Engineer: The target is 3-dehydroquinate dehydratase from the Terrabacteria group: MKIAIIHGPNLNMLGKRSKEHYGILTLDEICDMIIEKFPSVDFIFFQSNHEGQIIDFIQDVYVDGLVINAGAYTHTSIAIRDALEILTIPKIEVHLSNIYLREPFRHTNYIKDVVLKTFYGEKELSYLKGIQFLVEKIQEIK

The starting binder is a nanobody: QVQLQESGGGLVQAGGSLRLSCAASGSIDDDDAVGWYRQAPGKQREFVAISSGSFRLYAGSVKGRFTISRDNAKNTVYLQMNSLEPEDTAVYYCNVQKPSGRYWGQGTQVTVSA

Folding the sequences together gives this model.
Amino acid sequence: MKIAIIHGPNLNMLGKRSKEHYGILTLDEICDMIIEKFPSVDFIFFQSNHEGQIIDFIQDVYVDGLVINAGAYTHTSIAIRDALEILTIPKIEVHLSNIYLREPFRHTNYIKDVVLKTFYGEKELSYLKGIQFLVEKIQEIK
Amino acid sequence: QVQLQESGGGLVQAGGSLRLSCAASGSIDDDDAVGWYRQAPGKQREFVAISSGSFRLYAGSVKGRFTISRDNAKNTVYLQMNSLEPEDTAVYYCNVQKPSGRYWGQGTQVTVSA
Repeated sequence: MKIAIIHGPNLNMLGKRSKEHYGILTLDEICDMIIEKFPSVDFIFFQSNHEGQIIDFIQDVYVDGLVINAGAYTHTSIAIRDALEILTIPKIEVHLSNIYLREPFRHTNYIKDVVLKTFYGEKELSYLKGIQFLVEKIQEIK
Repeated sequence: QVQLQESGGGLVQAGGSLRLSCAASGSIDDDDAVGWYRQAPGKQREFVAISSGSFRLYAGSVKGRFTISRDNAKNTVYLQMNSLEPEDTAVYYCNVQKPSGRYWGQGTQVTVSA
């Protein structure tokens, strides 16, 4: 079972951002935790600040399921939404913070309607819950 | 635990070529994701190339000039860099992603003179 995990802009700076919203873990520490908790899953991790690189990755990647934390592009990118919509594999969305308790401009989510479910507001636990849900969905199809 | 060692960096004139190598202390399977990243002075580390199986992706700034490849029998990842420009000057880091973990090399300096 192979799962791609995509991180959008500024998520490479985790550990130096607001600890209240994003927690204390770096992106590498979150990715290492994910590998430890799901040792039977083969993960490919990709982070980019560039919308076009994220789209190109989505178009070309060959995996059984996809996890996306698009960062700020969650609230602005119809282009990423449309790229995700083309994929027929199971997809889920993750956020570290509760975006609905933050600024009003974060309440618009262009990603949520092209994924099976969005997990948010529990920092790194959002990933663990989201990936467990995704693994179960992939296994149901098989 | 996999250790990665980059080599092949150095000083080259603009328009020149270099081939970077990344030797792994353990096996590299075909489906393992391998990649190259770079960091220029005063800048954040940025994506250059990634490969997994037949999948390849390049940063727009290097597409058509750089080629990622691997020799799994030798546990080695390569980056062929052609038509080098001064803006390619950076420390280049190898990355390997396995089910057991994510591994980084120590980096190799590439300097492109005008």

How does it sit?

Analyst: Numbering each chain sequentially, binder Ala33, Ile50, Gln97 and Phe47 cover the target strand from Ile44 to Phe46. CDR2 leans on the target around Phe57, while CDR3 reaches the helix carrying Asp28. All structures and binding effects here are computed estimates that only experiments could confirm.

Engineer: What does Ala33→Glu do? That CDR1 alanine rests against target Ile44.

Analyst: The candidate is less likely to bind, by the model, and is dropped. No reliable pose emerges. A larger, charged side chain probably fits poorly against the hydrophobic isoleucine.

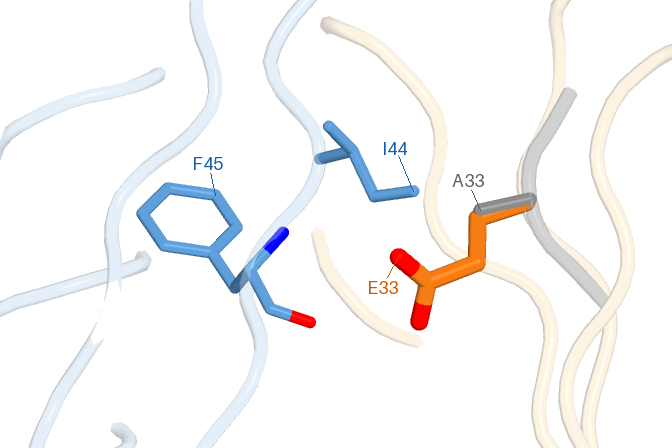
Ala33→Glu laid onto the earlier pose near target Ile44 and Phe45, with the old side chain gray, the new orange and target residues blue. Here and below, any dashes link polar atoms that lie close in one sampled model; the text goes by what most predictions agree on, which may be fewer bonds.

Engineer: And Asp31→Gly in CDR1, where the backbone hydrogen-bonds to target Lys2?

Analyst: Predicted binding becomes more likely, so this becomes the parent sequence. Glycine keeps the same bond, leaving the gain unexplained by contacts. Removing a negative charge near target Asp42 may help.

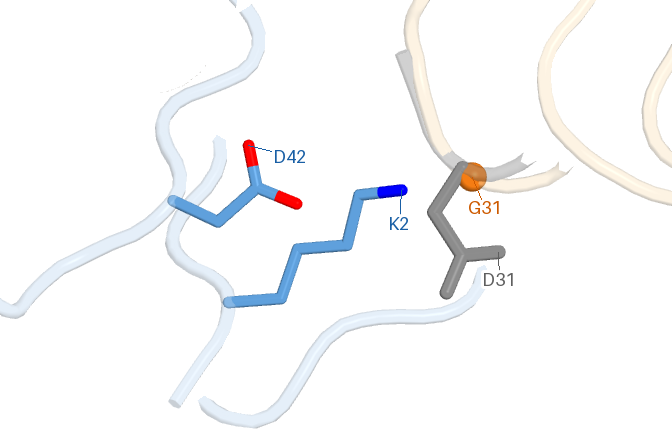
Asp31→Gly beside target Lys2 and Asp42.

Engineer: Binder Leu57, in CDR2, touches target Phe46, Asp56 and Phe57. What about Leu57→Phe?

Analyst: The model finds it less likely to bind, so leucine stays. The ring keeps those partners and adds target Gln53 and Asp60. Binder Ser52 gains target Ile44, while binder Pro99 loses target Asp42. The extra bulk may shift the neighbouring loops unfavorably.

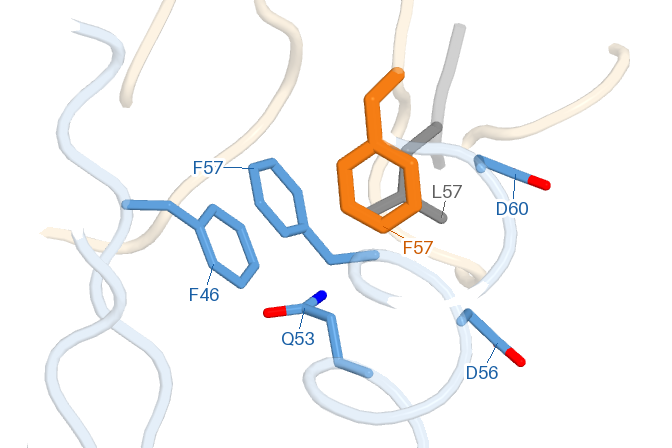
Leu57→Phe among target Phe46, Gln53, Asp56, Phe57 and Asp60.

Engineer: How about Arg56→Lys, at a CDR2 position that just grazes target Asp60?

Analyst: It is about as likely to bind, by the model, and is not kept. Lysine is similarly marginal to that aspartate, so exchanging positive side chains here probably matters little.

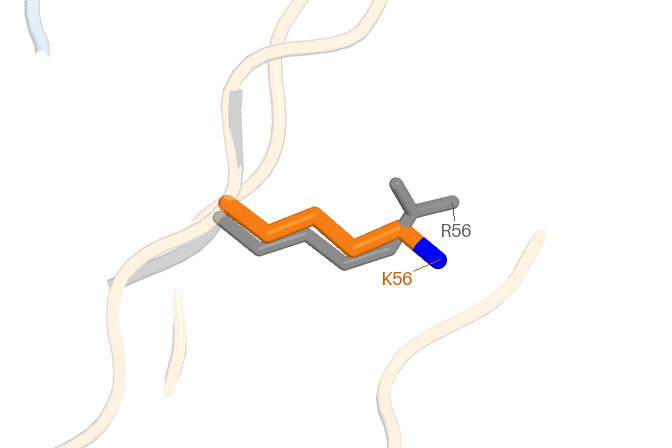
Arg56→Lys, with no target residue close enough to draw.

Engineer: In CDR3, Pro99 lies against target Asp42. What happens with Pro99→Lys?

Analyst: This candidate is more likely to bind in the prediction, and Lys99 joins Gly31 in the parent sequence. Lysine touches target Val41 as well as Asp42. Its positive charge plausibly suits the nearby acid, though no salt bridge appears.

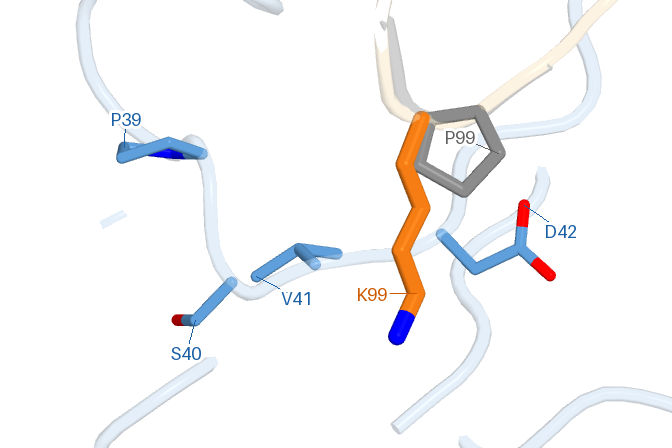
Pro99→Lys alongside target Pro39, Ser40, Val41 and Asp42.

Engineer: CDR3's Arg102 forms a salt bridge with target Asp28 and lies across Cys31, Ile35 and Phe45. What does Arg102→Tyr give?

Analyst: A candidate far less likely to bind, by the model, so arginine stays. Tyrosine touches all those residues, and binder Trp104 gains a hydrogen bond to target Asp28. The salt bridge is gone, however, which is the likely cost.

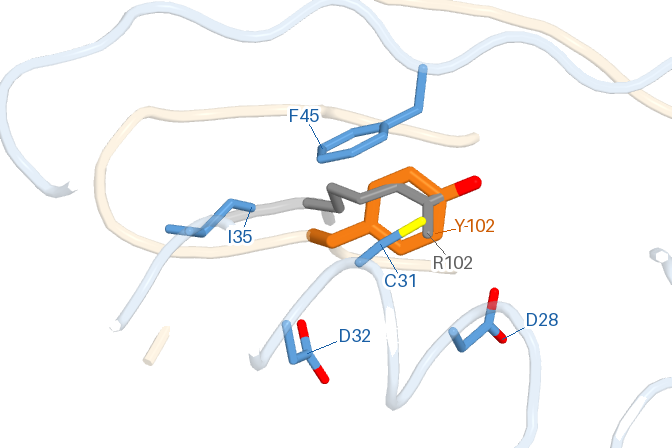
Arg102→Tyr against target Asp28, Cys31, Ile35 and Phe45.

Engineer: What about Leu57→Phe with Lys99 present? The leucine still meets target Phe46, Asp56 and Phe57.

Analyst: Modelled binding is again less likely, and the edit is dropped. The ring adds target Gln53 and Asp60 as before. Target Ile44 gains binder Ser52 and Phe55 but loses Ala33, and binder Lys99 leaves target Asp42. This again suggests that the ring disturbs the surrounding fit.

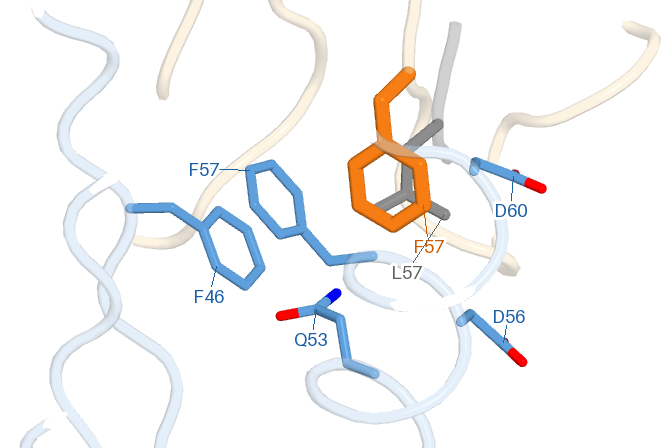
Leu57→Phe in the Lys99 background, among target Phe46, Gln53, Asp56, Phe57 and Asp60.

Engineer: And Ser100→Gly? That CDR3 serine only brushes target Ile35.

Analyst: The predicted chance of binding is essentially unchanged, so serine remains. Glycine skims target Ile35 and Pro39, and binder Ile50 loses target Ile44. The serine side chain seems to contribute little.

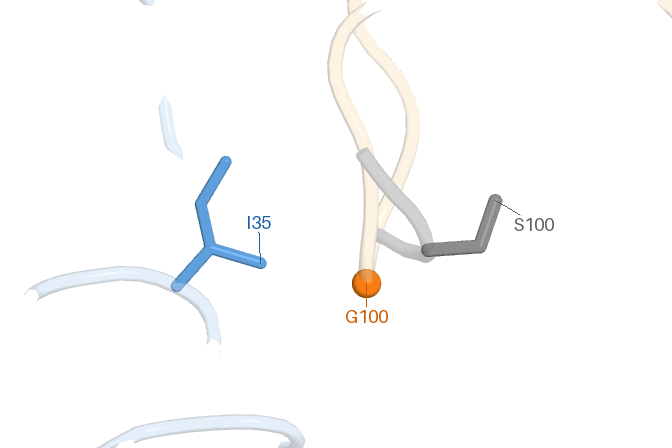
Ser100→Gly near target Ile35.

Engineer: Binder Lys99 contacts target Val41 and Asp42. How does Lys99→Glu fare?

Analyst: By the model, it is far less likely to bind, and lysine is retained. The binder cannot be placed with confidence. Repulsion from target Asp42 would fit both this loss and lysine's advantage over proline.

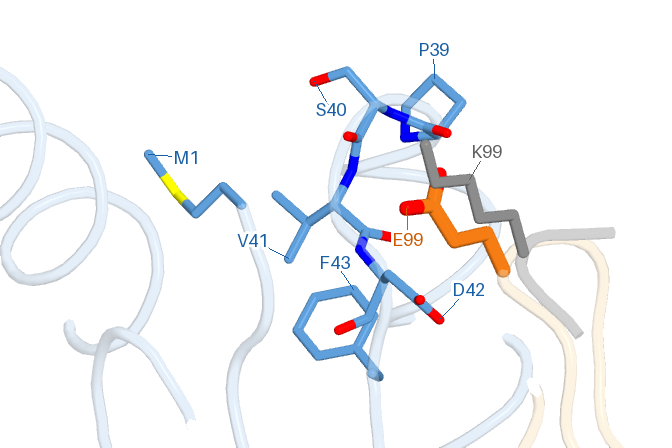
Lys99→Glu laid onto the earlier pose, near target Pro39, Ser40, Val41 and Asp42.

Engineer: What of Arg102→Asn, replacing the arginine that pairs with target Asp28 and covers Cys31, Ile35 and Phe45?

Analyst: Binding is predicted to be far less likely, leaving the parent sequence as it is. There is no dependable pose to read. Asparagine is neutral and presumably too short to do either job.

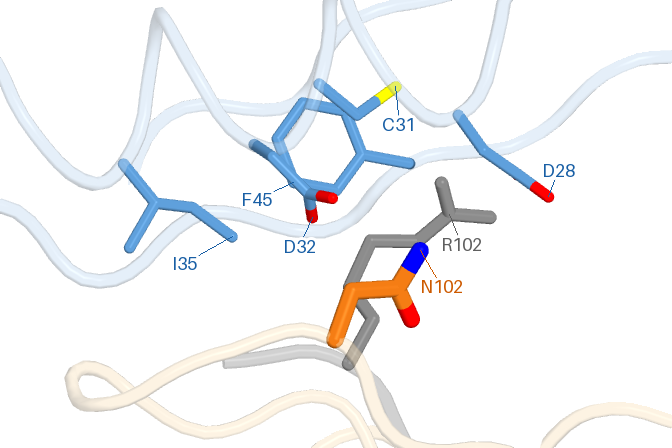
Arg102→Asn with target Asp28, Cys31, Ile35 and Phe45.

Engineer: CDR2's Phe55 sits on target Phe57, Asp60 and Val61. What follows from Phe55→Val?

Analyst: The model makes it more likely to bind, and Val55 enters the parent sequence. Valine keeps target Phe57 and Asp60 but gives up Val61. Binder Ser54 now hydrogen-bonds to the backbone of target Tyr62, and binder Lys99 to that of target Ser40. Binder Ser52 loses its bond to target Lys2, and Lys99 its contact with target Asp42. The smaller side chain may let CDR2 settle against the target backbone.

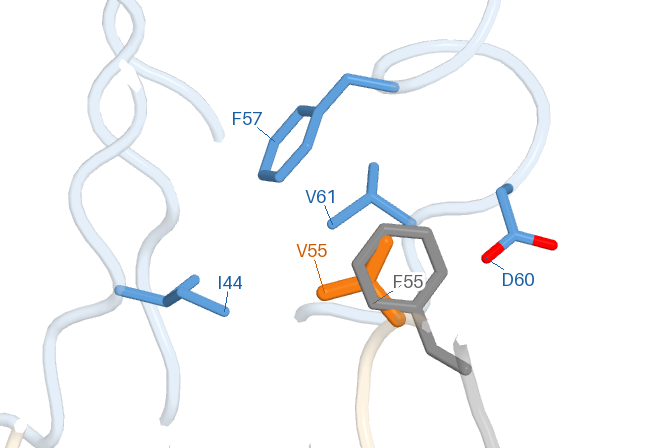
Phe55→Val among target Ile44, Phe57, Asp60 and Val61.

Engineer: On this parent sequence, what about Arg102→Ser? The arginine still engages target Asp28, Cys31, Ile35 and Phe45.

Analyst: That candidate comes out far less likely to bind in the model and is discarded. Its placement is uncertain, but serine offers neither the charge nor the reach this site appears to need.

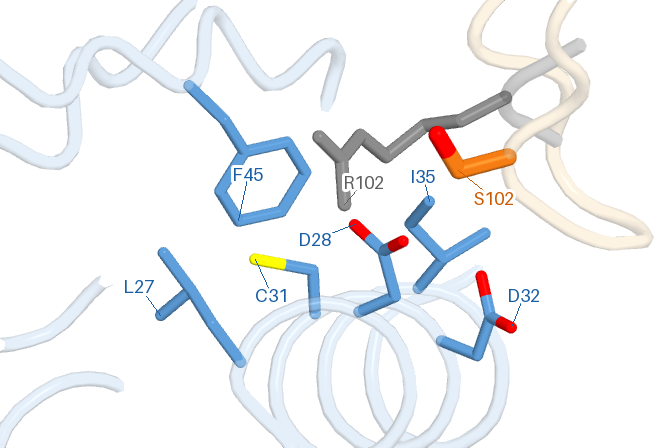
Arg102→Ser near target Leu27, Asp28, Cys31, Ile35 and Phe45.

Engineer: And Arg102→Tyr, starting from those same contacts, now with Val55 present?

Analyst: It remains far less likely to bind, by the model, and is not carried forward. Tyrosine touches the same partners. Target Asp28 gains a salt bridge from binder Arg45 and a hydrogen bond from binder Trp104. Arg45 also bonds to target Asn12, while binder Lys99 loses its bond to target Ser40. Apparently a salt bridge from elsewhere cannot stand in for arginine's at 102.

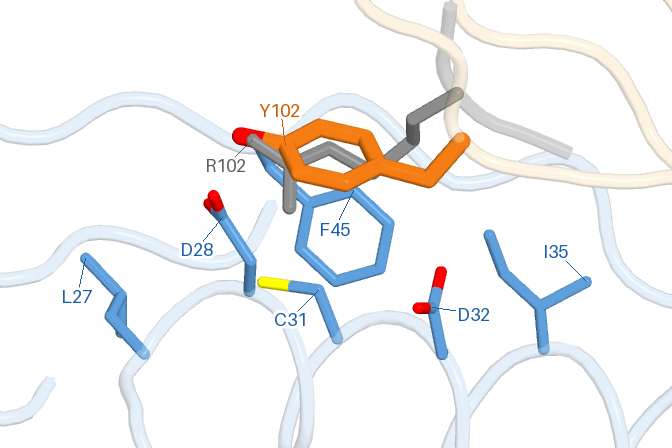
Arg102→Tyr in the Val55 background, against target Asp28, Cys31, Ile35 and Phe45.

Engineer: How does Arg102→Val do in place of that same salt bridge and packing?

Analyst: The computed likelihood of binding falls sharply, so arginine is kept. Valine reaches only target Phe45, and binder Lys99 loses its bond to target Ser40 and its contact with Val41. A short hydrophobic group seems unable to span the site.

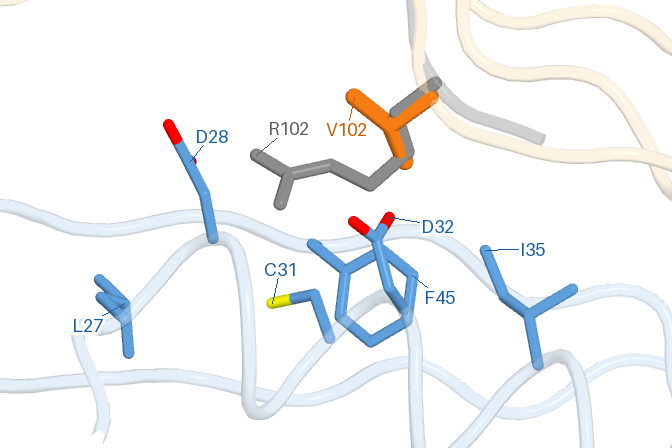
Arg102→Val with target Asp28, Cys31, Ile35 and Phe45.

Engineer: CDR2's Ser54 bonds to the backbone of target Tyr62 through its own backbone and its side chain. What does Ser54→Pro do?

Analyst: It leaves the nanobody far less likely to bind, by the model, so serine stays. Proline touches target Tyr62 without either bond. Binder Ser52 regains target Lys2, but binder Val55 loses target Phe57. Proline has no hydroxyl or backbone amide hydrogen, which probably explains the loss.

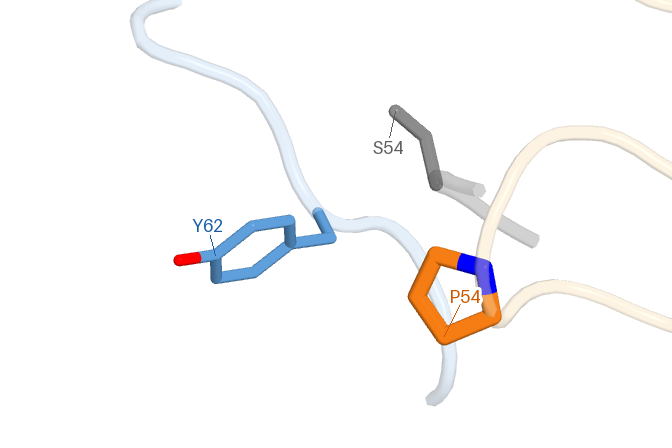
Ser54→Pro beside target Tyr62, with the old binder laid onto the new pose.

Engineer: Which design is best overall?

Analyst: The one carrying Asp31→Gly, Pro99→Lys and Phe55→Val. By the model it is far more likely to bind than the start, and its interface is confidently predicted: QVQLQESGGGLVQAGGSLRLSCAASGSIDDGDAVGWYRQAPGKQREFVAISSGSVRLYAGSVKGRFTISRDNAKNTVYLQMNSLEPEDTAVYYCNVQKKSGRYWGQGTQVTVSA

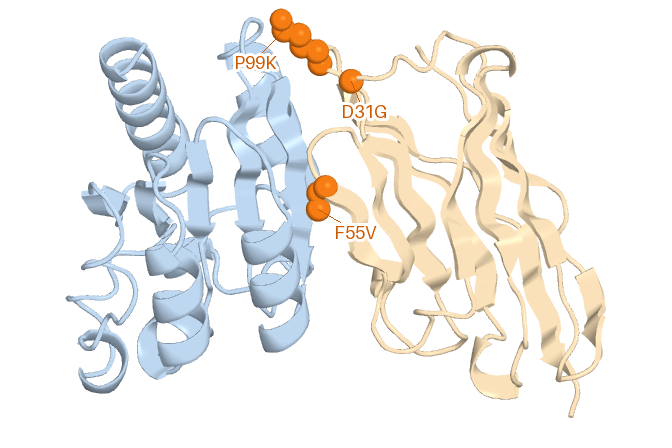
The final complex, with the target pale blue, the binder pale orange and side chains that differ from the start as orange spheres.

Engineer: What does this target want from a binder?

Analyst: The predictions favor covering the target strand from Ile44 to Phe46 with binder Ala33, Ile50, Gln97 and Phe47, with anchors on either side. On one side, binder Arg102 supplies positive charge for target Asp28 and length to cross Cys31, Ile35 and Phe45, while binder Lys99 reaches the backbone of target Ser40. On the other, binder Ser54 hydrogen-bonds to the backbone of target Tyr62, and the modest hydrophobic side chains of binder Val55 and Leu57 meet target Phe57.

In the binder, the predictions also prefer glycine to aspartate at 31. They disfavor glutamate at 33 or 99, phenylalanine at 55 or 57, proline at 54, and every replacement tried for Arg102.